The starting design is a 93-residue helical minibinder that lays its first and fourth helices across the strands of a PqqD family protein from Deinococcus. Every outcome here is a prediction drawn from modeled complexes, and neither structures nor binding have been measured.

Target sequence: MTRRCLRGASIVCGMDTKMIWTTTPEVMATELPDAVVILDEGGEMYQLSGVARAIWLALPADLETLTATVTAQFEVGVQAAQADISAFLSEMTQKGLLTQSG

Starting design: MLSPEDMIILFLAVFEHLRRKAEREGDKEAAKALSELIEEVEKIKEEIKDDEEFRKFLEKLEELIEKHFGKNIRYASYRRKLERLIEFAREQL

The predicted pose of the binder on its target:
Amino acid sequence: MTRRCLRGASIVCGMDTKMIWTTTPEVMATELPDAVVILDEGGEMYQLSGVARAIWLALPADLETLTATVTAQFEVGVQAAQADISAFLSEMTQKGLLTQSG
Amino acid sequence: MLSPEDMIILFLAVFEHLRRKAEREGDKEAAKALSELIEEVEKIKEEIKDDEEFRKFLEKLEELIEKHFGKNIRYASYRRKLERLIEFAREQL
């Protein structure tokens, strides 16, 4: 247990400053006009649209860059965008579609 | 919902991805079969304008997958990915 996690400095537990998310090399992504369709190595398929599509296409990136990308293209506030992006990044990482590096 | 045109782009991208994977793994028979799938789609892609033509395309694709991969256990991974792609496409209709 670290005191920084208990102080709640970030949405993601721990130190996420300068963390970069990158698409997993083993997945195959097809960019379409209004979607990105991903095929993973296990044969599962995912369809990303709207904000999710924009996030995917901006990778590799950190949270600050992704927040700027989303707020420039969509009518959302910065704090709402950061929460949605963080949740999306966490979900996609758990599915094995993204990796983190810091 | 993806349009038939977008679905054709997706199919060709997946077939090419699998073809390159087969070539890297030295599986020339699978790579040749995937090349033939790509050629068949390229021949008819301009004819696929609406959901009805796309459904006919999916039926022909299933026939081609069976012809080239059959039920050979060696190709189960290719068949599963291609069948999942067809299922995904049917969900768009």

On helix 1, I9, L10, A13 and H17 cover the target's L32, V37, T30 and M28, while K21 forms a salt bridge with its E41. On helix 4, R84, L85 and F88 gather around the target's M45, and R80 and K81 meet the turn at its E41 and G42. Each variant is built on and compared with the reference, the best design so far, which is initially the starting design. All changes are in the binder.

The first variant is L2Q/A13M. L2, in the opening loop, rests on target L32, and A13 on target T30. This variant is expected to be a weaker binder. Both contacts persist, but R80 loses its hydrogen bond to the target's G42 backbone. Methionine may be too bulky for position 13, though glutamine could also contribute.

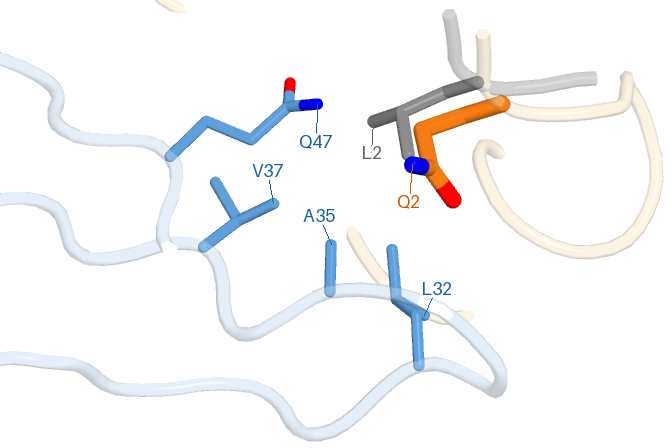
L2Q near target L32 and V37, with the old side chain gray, the new one orange and target residues blue. Dashes in these pictures mark polar contacts in a single prediction; the discussion ignores those that don't recur across predictions.

I9M/F88Y changes I9, which lies against target L32, and F88, which covers target V37, M45 and Q47. The predicted effect is neutral. M9 keeps its partner, and Y88 retains V37 and M45 while hydrogen bonding to Q47. The binder's L18 reaches target M28 as L85 leaves target M45, so gains and losses may cancel.

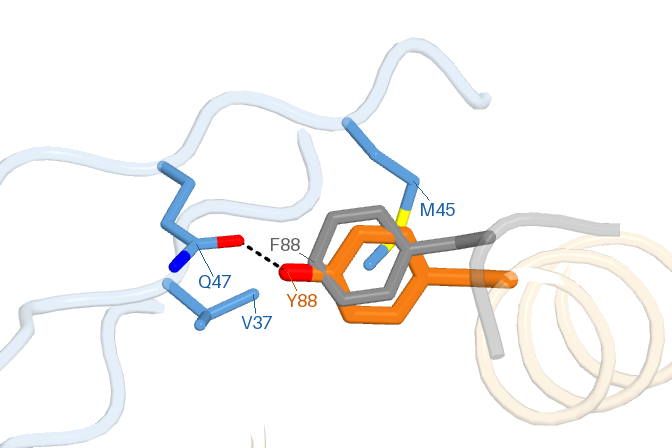
F88Y beside target V37, M45 and Q47.

In L10R/Q92H, the original leucine sits on target T30 and V37, while Q92, ending helix 4, only grazes target Q47. The pair is expected to hurt badly. The model yields no reliable placement of the binder, so new contacts cannot be read. A charge forced onto a largely nonpolar patch is a plausible cause.

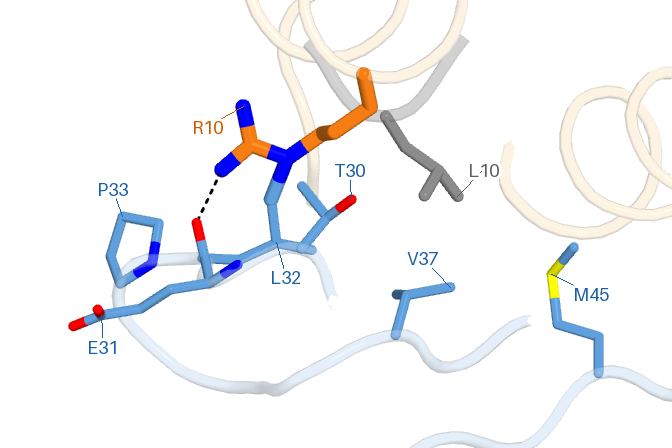
L10R among target T30, L32, V37 and M45.

L2I/D6N alters the binder's loop and the start of helix 1, where both residues touch target L32. Predicted binding stays about level. I2 adds target Q47 and N6 adds target P33, suggesting that extra contact at this edge counts for little.

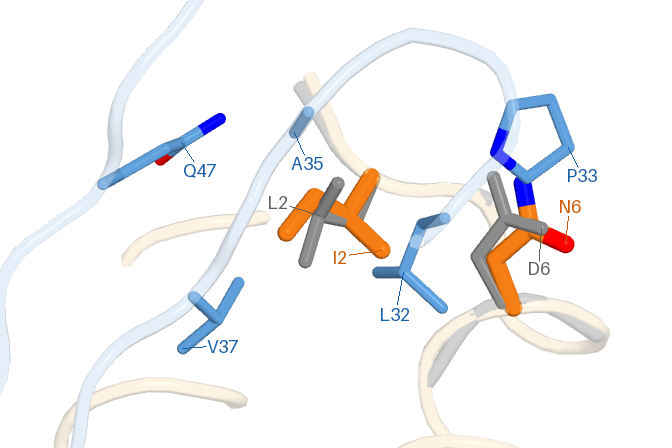
L2I and D6N near target L32, P33 and Q47.

R80K/Q92F replaces the arginine that bonds to the target's G42 backbone and the glutamine at the fringe of target Q47. The predicted effect is negative. K80 preserves the hydrogen bond and F92 remains marginal, so the contacts do not explain the decline.

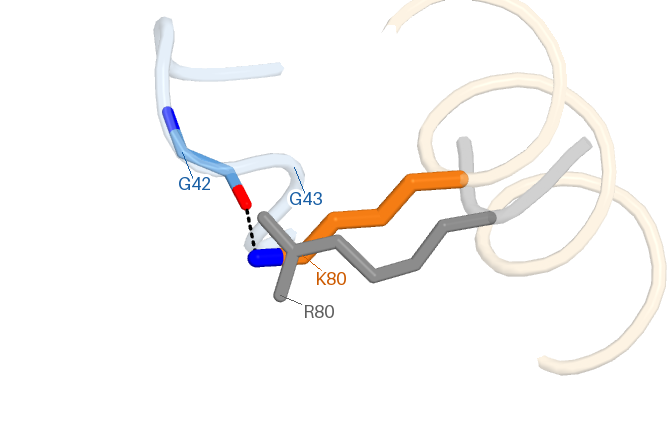
R80K beside target G42 and G43.

A13S/I44V combines a change against target T30 with one in helix 2, where I44 has no lasting target contact. It is expected to be a stronger binder and becomes the reference, carrying both changes forward. S13 still fits against T30 and now hydrogen bonds to it, plausibly because serine adds a hydroxyl with little bulk. An indirect contribution from V44 remains possible.

Elsewhere, the binder's V14 and L18 settle on target L39 and M28, while F88 leaves target Q47. In this reference, K81 rather than K21 forms the salt bridge to target E41.

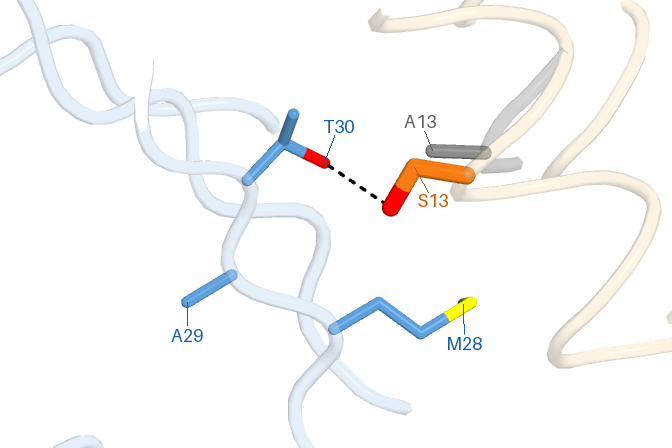
A13S beside target M28, A29 and T30.

Next comes V14T/R80H. V14 contacts target L39, and R80 now only skims target G42 and G43. The changes are expected to make little difference. H80 bonds to the G42 backbone, and R84 trades target M45 for a salt bridge with target E44. However, T14 and K81 both loosen from L39, perhaps offsetting those gains.

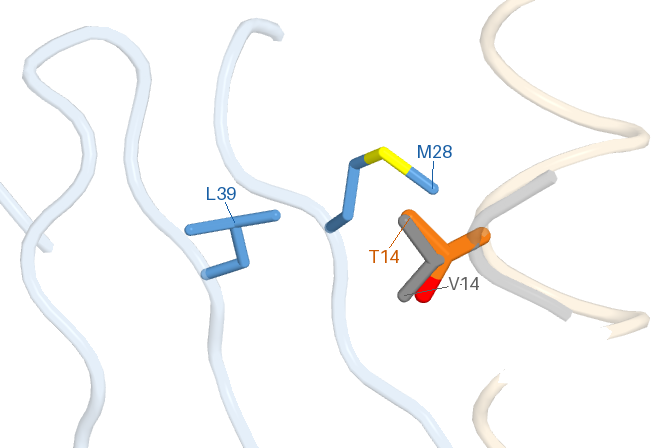
V14T near target M28 and L39.

R80S/R84W replaces two helix 4 arginines, one skimming the target's G42 and G43, the other lying on its M45. A much weaker binder is expected. S80 makes no lasting contact, W84 only brushes G43, and F88 loses target V37. Long, flexible side chains may suit position 84 better than a rigid ring, although removing two positive charges near the target's acidic turn could also matter.

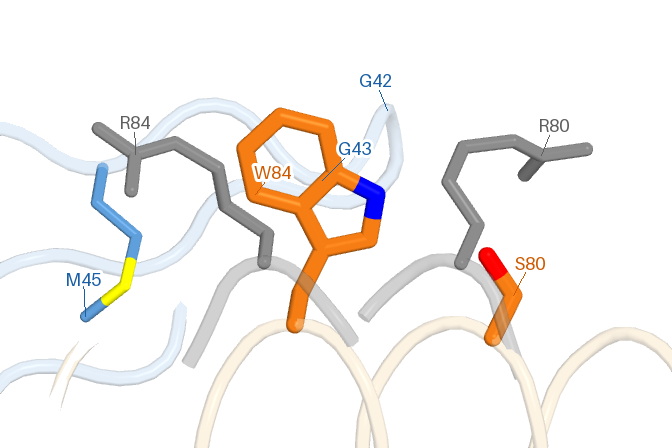
R84W and R80S near target G42, G43 and M45.

With I9T/R84K, the residues replaced rest on target L32 and M45, respectively. The predicted effect is negligible. T9 still reaches L32, while K84 makes only faint contact with M45 and G43. Position 9 appears permissive, and retaining charge at 84 may matter more than close packing.

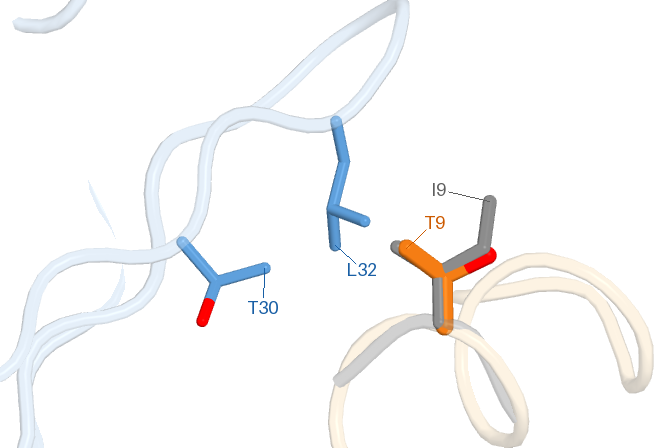
I9T beside target T30 and L32.

S13M/K81Y changes the serine bonded to target T30 and the lysine that lies along target M28, L39 and E41, pairing with the glutamate. The predicted effect is strongly negative. M13 touches T30 and Y81 touches L39, E41 and G43, but the hydrogen bond and salt bridge are gone. Either loss could be responsible, since nonpolar contact replaces neither interaction.

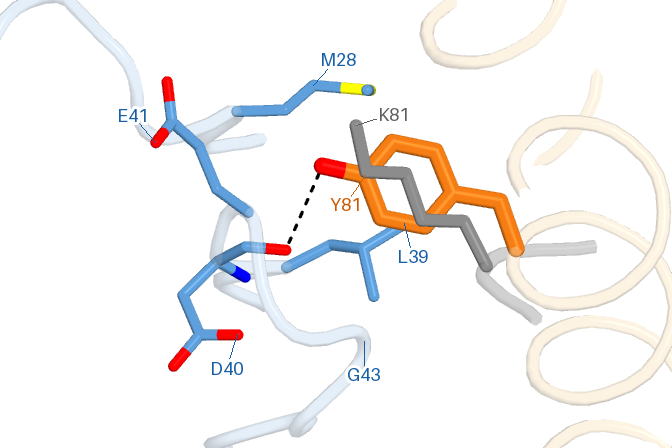
K81Y among target M28, L39, E41 and G43.

L18H/S77W/K81M also replaces that lysine, along with L18, which contacts target M28, and S77, on helix 4 at the margin of target E41. The combination is expected to hurt. H18 hardly reaches M28, W77 stays peripheral, and M81 keeps only target L39. Methionine resembles lysine in shape but cannot pair with E41, which probably contributes.

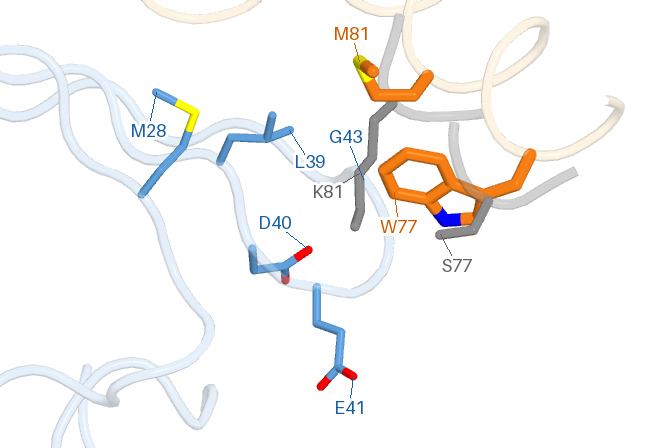
K81M and S77W near target M28, L39 and E41.

L10F/K81T changes the leucine on target T30 and V37 and the lysine paired with target E41. This variant is expected to bind more weakly. F10 spreads onto target M28 and M45, but L18 leaves M28 and T81 holds only target L39. The larger ring evidently does not make up for these losses, and may itself disturb the fit.

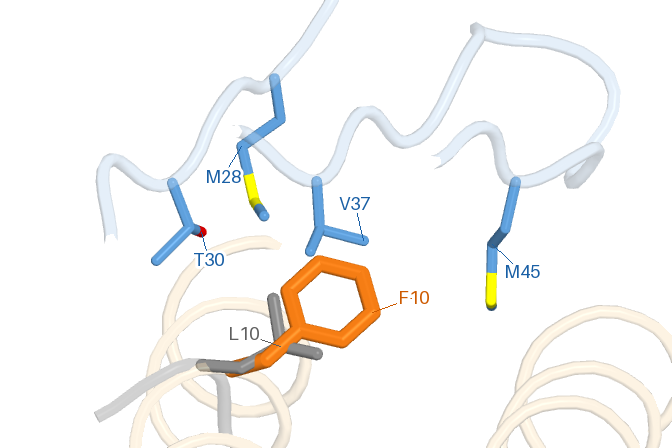
L10F against target M28, T30, V37 and M45.

In K21D/S77E/L85H, K21 has no persistent target contact, S77 just reaches target E41, and L85 lies against target M45. Together the changes are expected to hurt severely. H85 keeps M45, neither new acid engages the target, and K81 loses its salt bridge. The added negative charge may repel E41 or divert K81, while histidine may suit M45 less well than leucine.

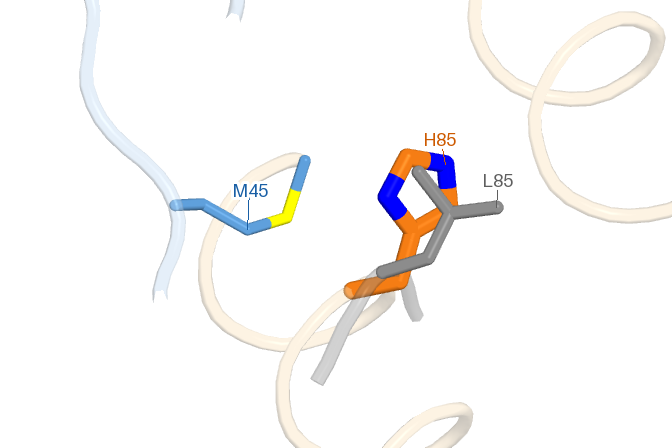
L85H beside target M45.

H17W/K81L/R84Q replaces the histidine on target M28, the lysine paired with target E41 and the arginine on target M45. The result is expected to be a far weaker binder. W17 stays on M28, but S13 loses its hydrogen bond and L18 its contact. L81 retains only target L39, and Q84 shifts to target G43. Crowding on helix 1 and lost charge on helix 4 are both plausible causes.

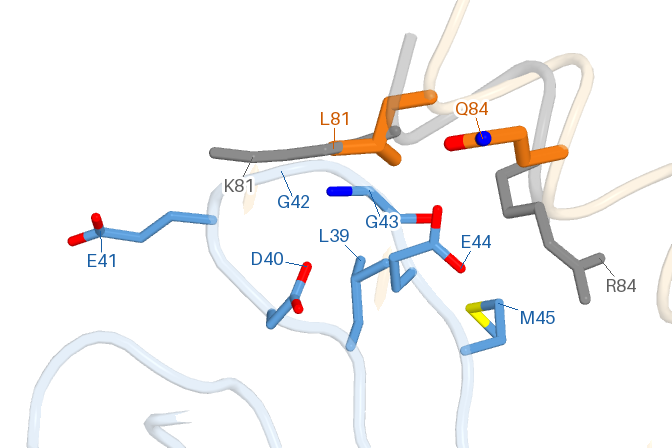
K81L and R84Q near target L39, E41, G43 and M45.

L2A/D6F/L10I changes two residues touching target L32 and the leucine over target T30 and V37. The predicted effect is sharply negative. A2 loses contact and K81 leaves target L39, although F6 adds target P33 and I10 adds L32. Isoleucine's branching near the backbone might alter how helix 1 sits, but the contacts single out no cause.

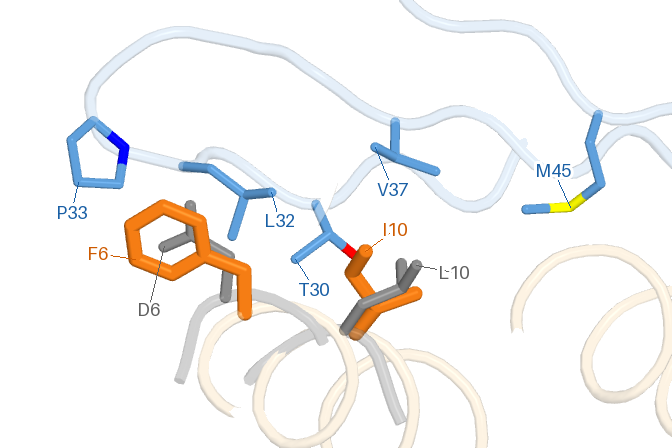
L10I and D6F near target T30, L32, P33 and V37.

I9F/K81H/F88W puts new rings in place of I9 on target L32, K81 on target M28, L39 and E41, and F88 on target V37 and M45. It is expected to be a weaker binder. F9 adds target T30 and W88 adds target Q47. H81 keeps the lysine's neighbors but exchanges the salt bridge for a hydrogen bond to the E41 backbone, again suggesting that charge matters here.

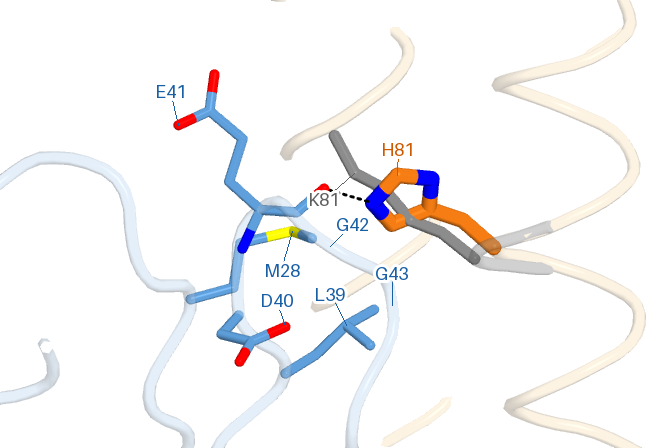
K81H among target M28, L39 and E41.

H17Q/E47I/R80H involves H17 on target M28, the binder's E47 on helix 2 with no stable target contact, and R80 at the edge of target G42 and G43. The changes are expected to help, and all three enter the reference. Q17 keeps M28 and hydrogen bonds to the target's A29 backbone, while H80 bonds to the G42 backbone. R84 swaps target M45 for a salt bridge with target E44, and V14 leaves target L39.

The same helix 4 bonds appeared with V14T/R80H without a predicted gain. This points tentatively to glutamine, whose flexible amide suits exposed backbone, though I47 could act indirectly without touching the target.

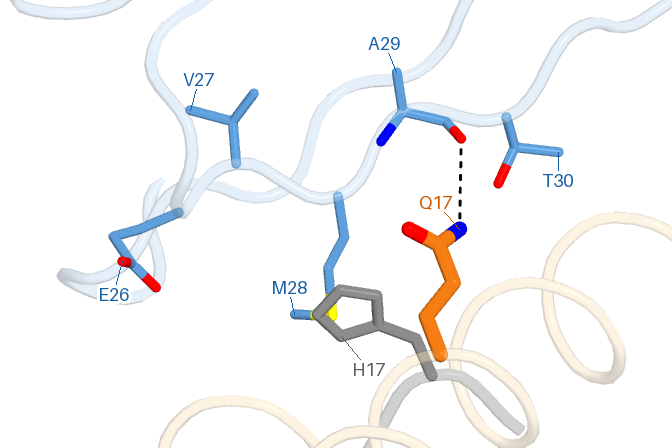
H17Q beside target V27, M28, A29 and T30.

The best design overall is therefore A13S/H17Q/I44V/E47I/R80H. Its interface is modeled with confidence, and it is expected to be a stronger binder than the starting design.

Final design: MLSPEDMIILFLSVFEQLRRKAEREGDKEAAKALSELIEEVEKVKEIIKDDEEFRKFLEKLEELIEKHFGKNIRYASYRHKLERLIEFAREQL

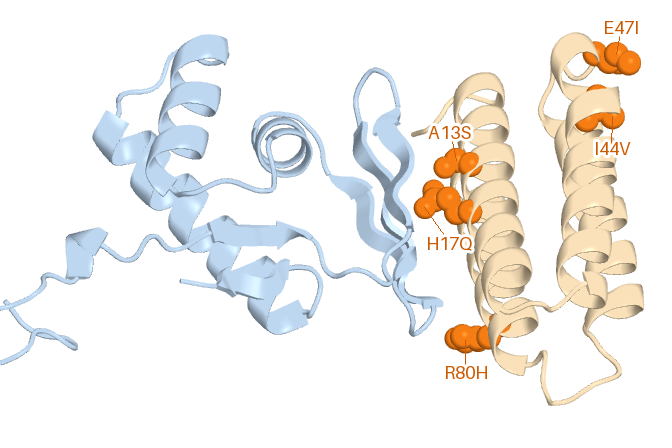
The final complex, with the target pale blue, the binder pale orange and side chains that differ from the start as orange spheres.

For this target, the predictions favor nonpolar cover of the strands, supported by well-placed polar groups. On binder helix 1, that means leucine at 10 over target T30 and V37, leucine at 18 on target M28, a small hydroxyl at 13 for T30, and glutamine at 17 for the target's A29 backbone. On helix 4, they favor phenylalanine or tyrosine at 88 over target V37 and M45, histidine at 80 for the target's G42 backbone, and positive charges at 81 and 84 facing target E41 and E44. Position 9 tolerates several side chains against target L32.

The predictions disfavor replacing K81, removing the charge at 84, putting arginine at 10, adding bulk at 13 or 17, and placing acids near the target's E41. Because changes always came in groups, these preferences are inferences, and those that recur across variants, especially keeping K81, are the best supported.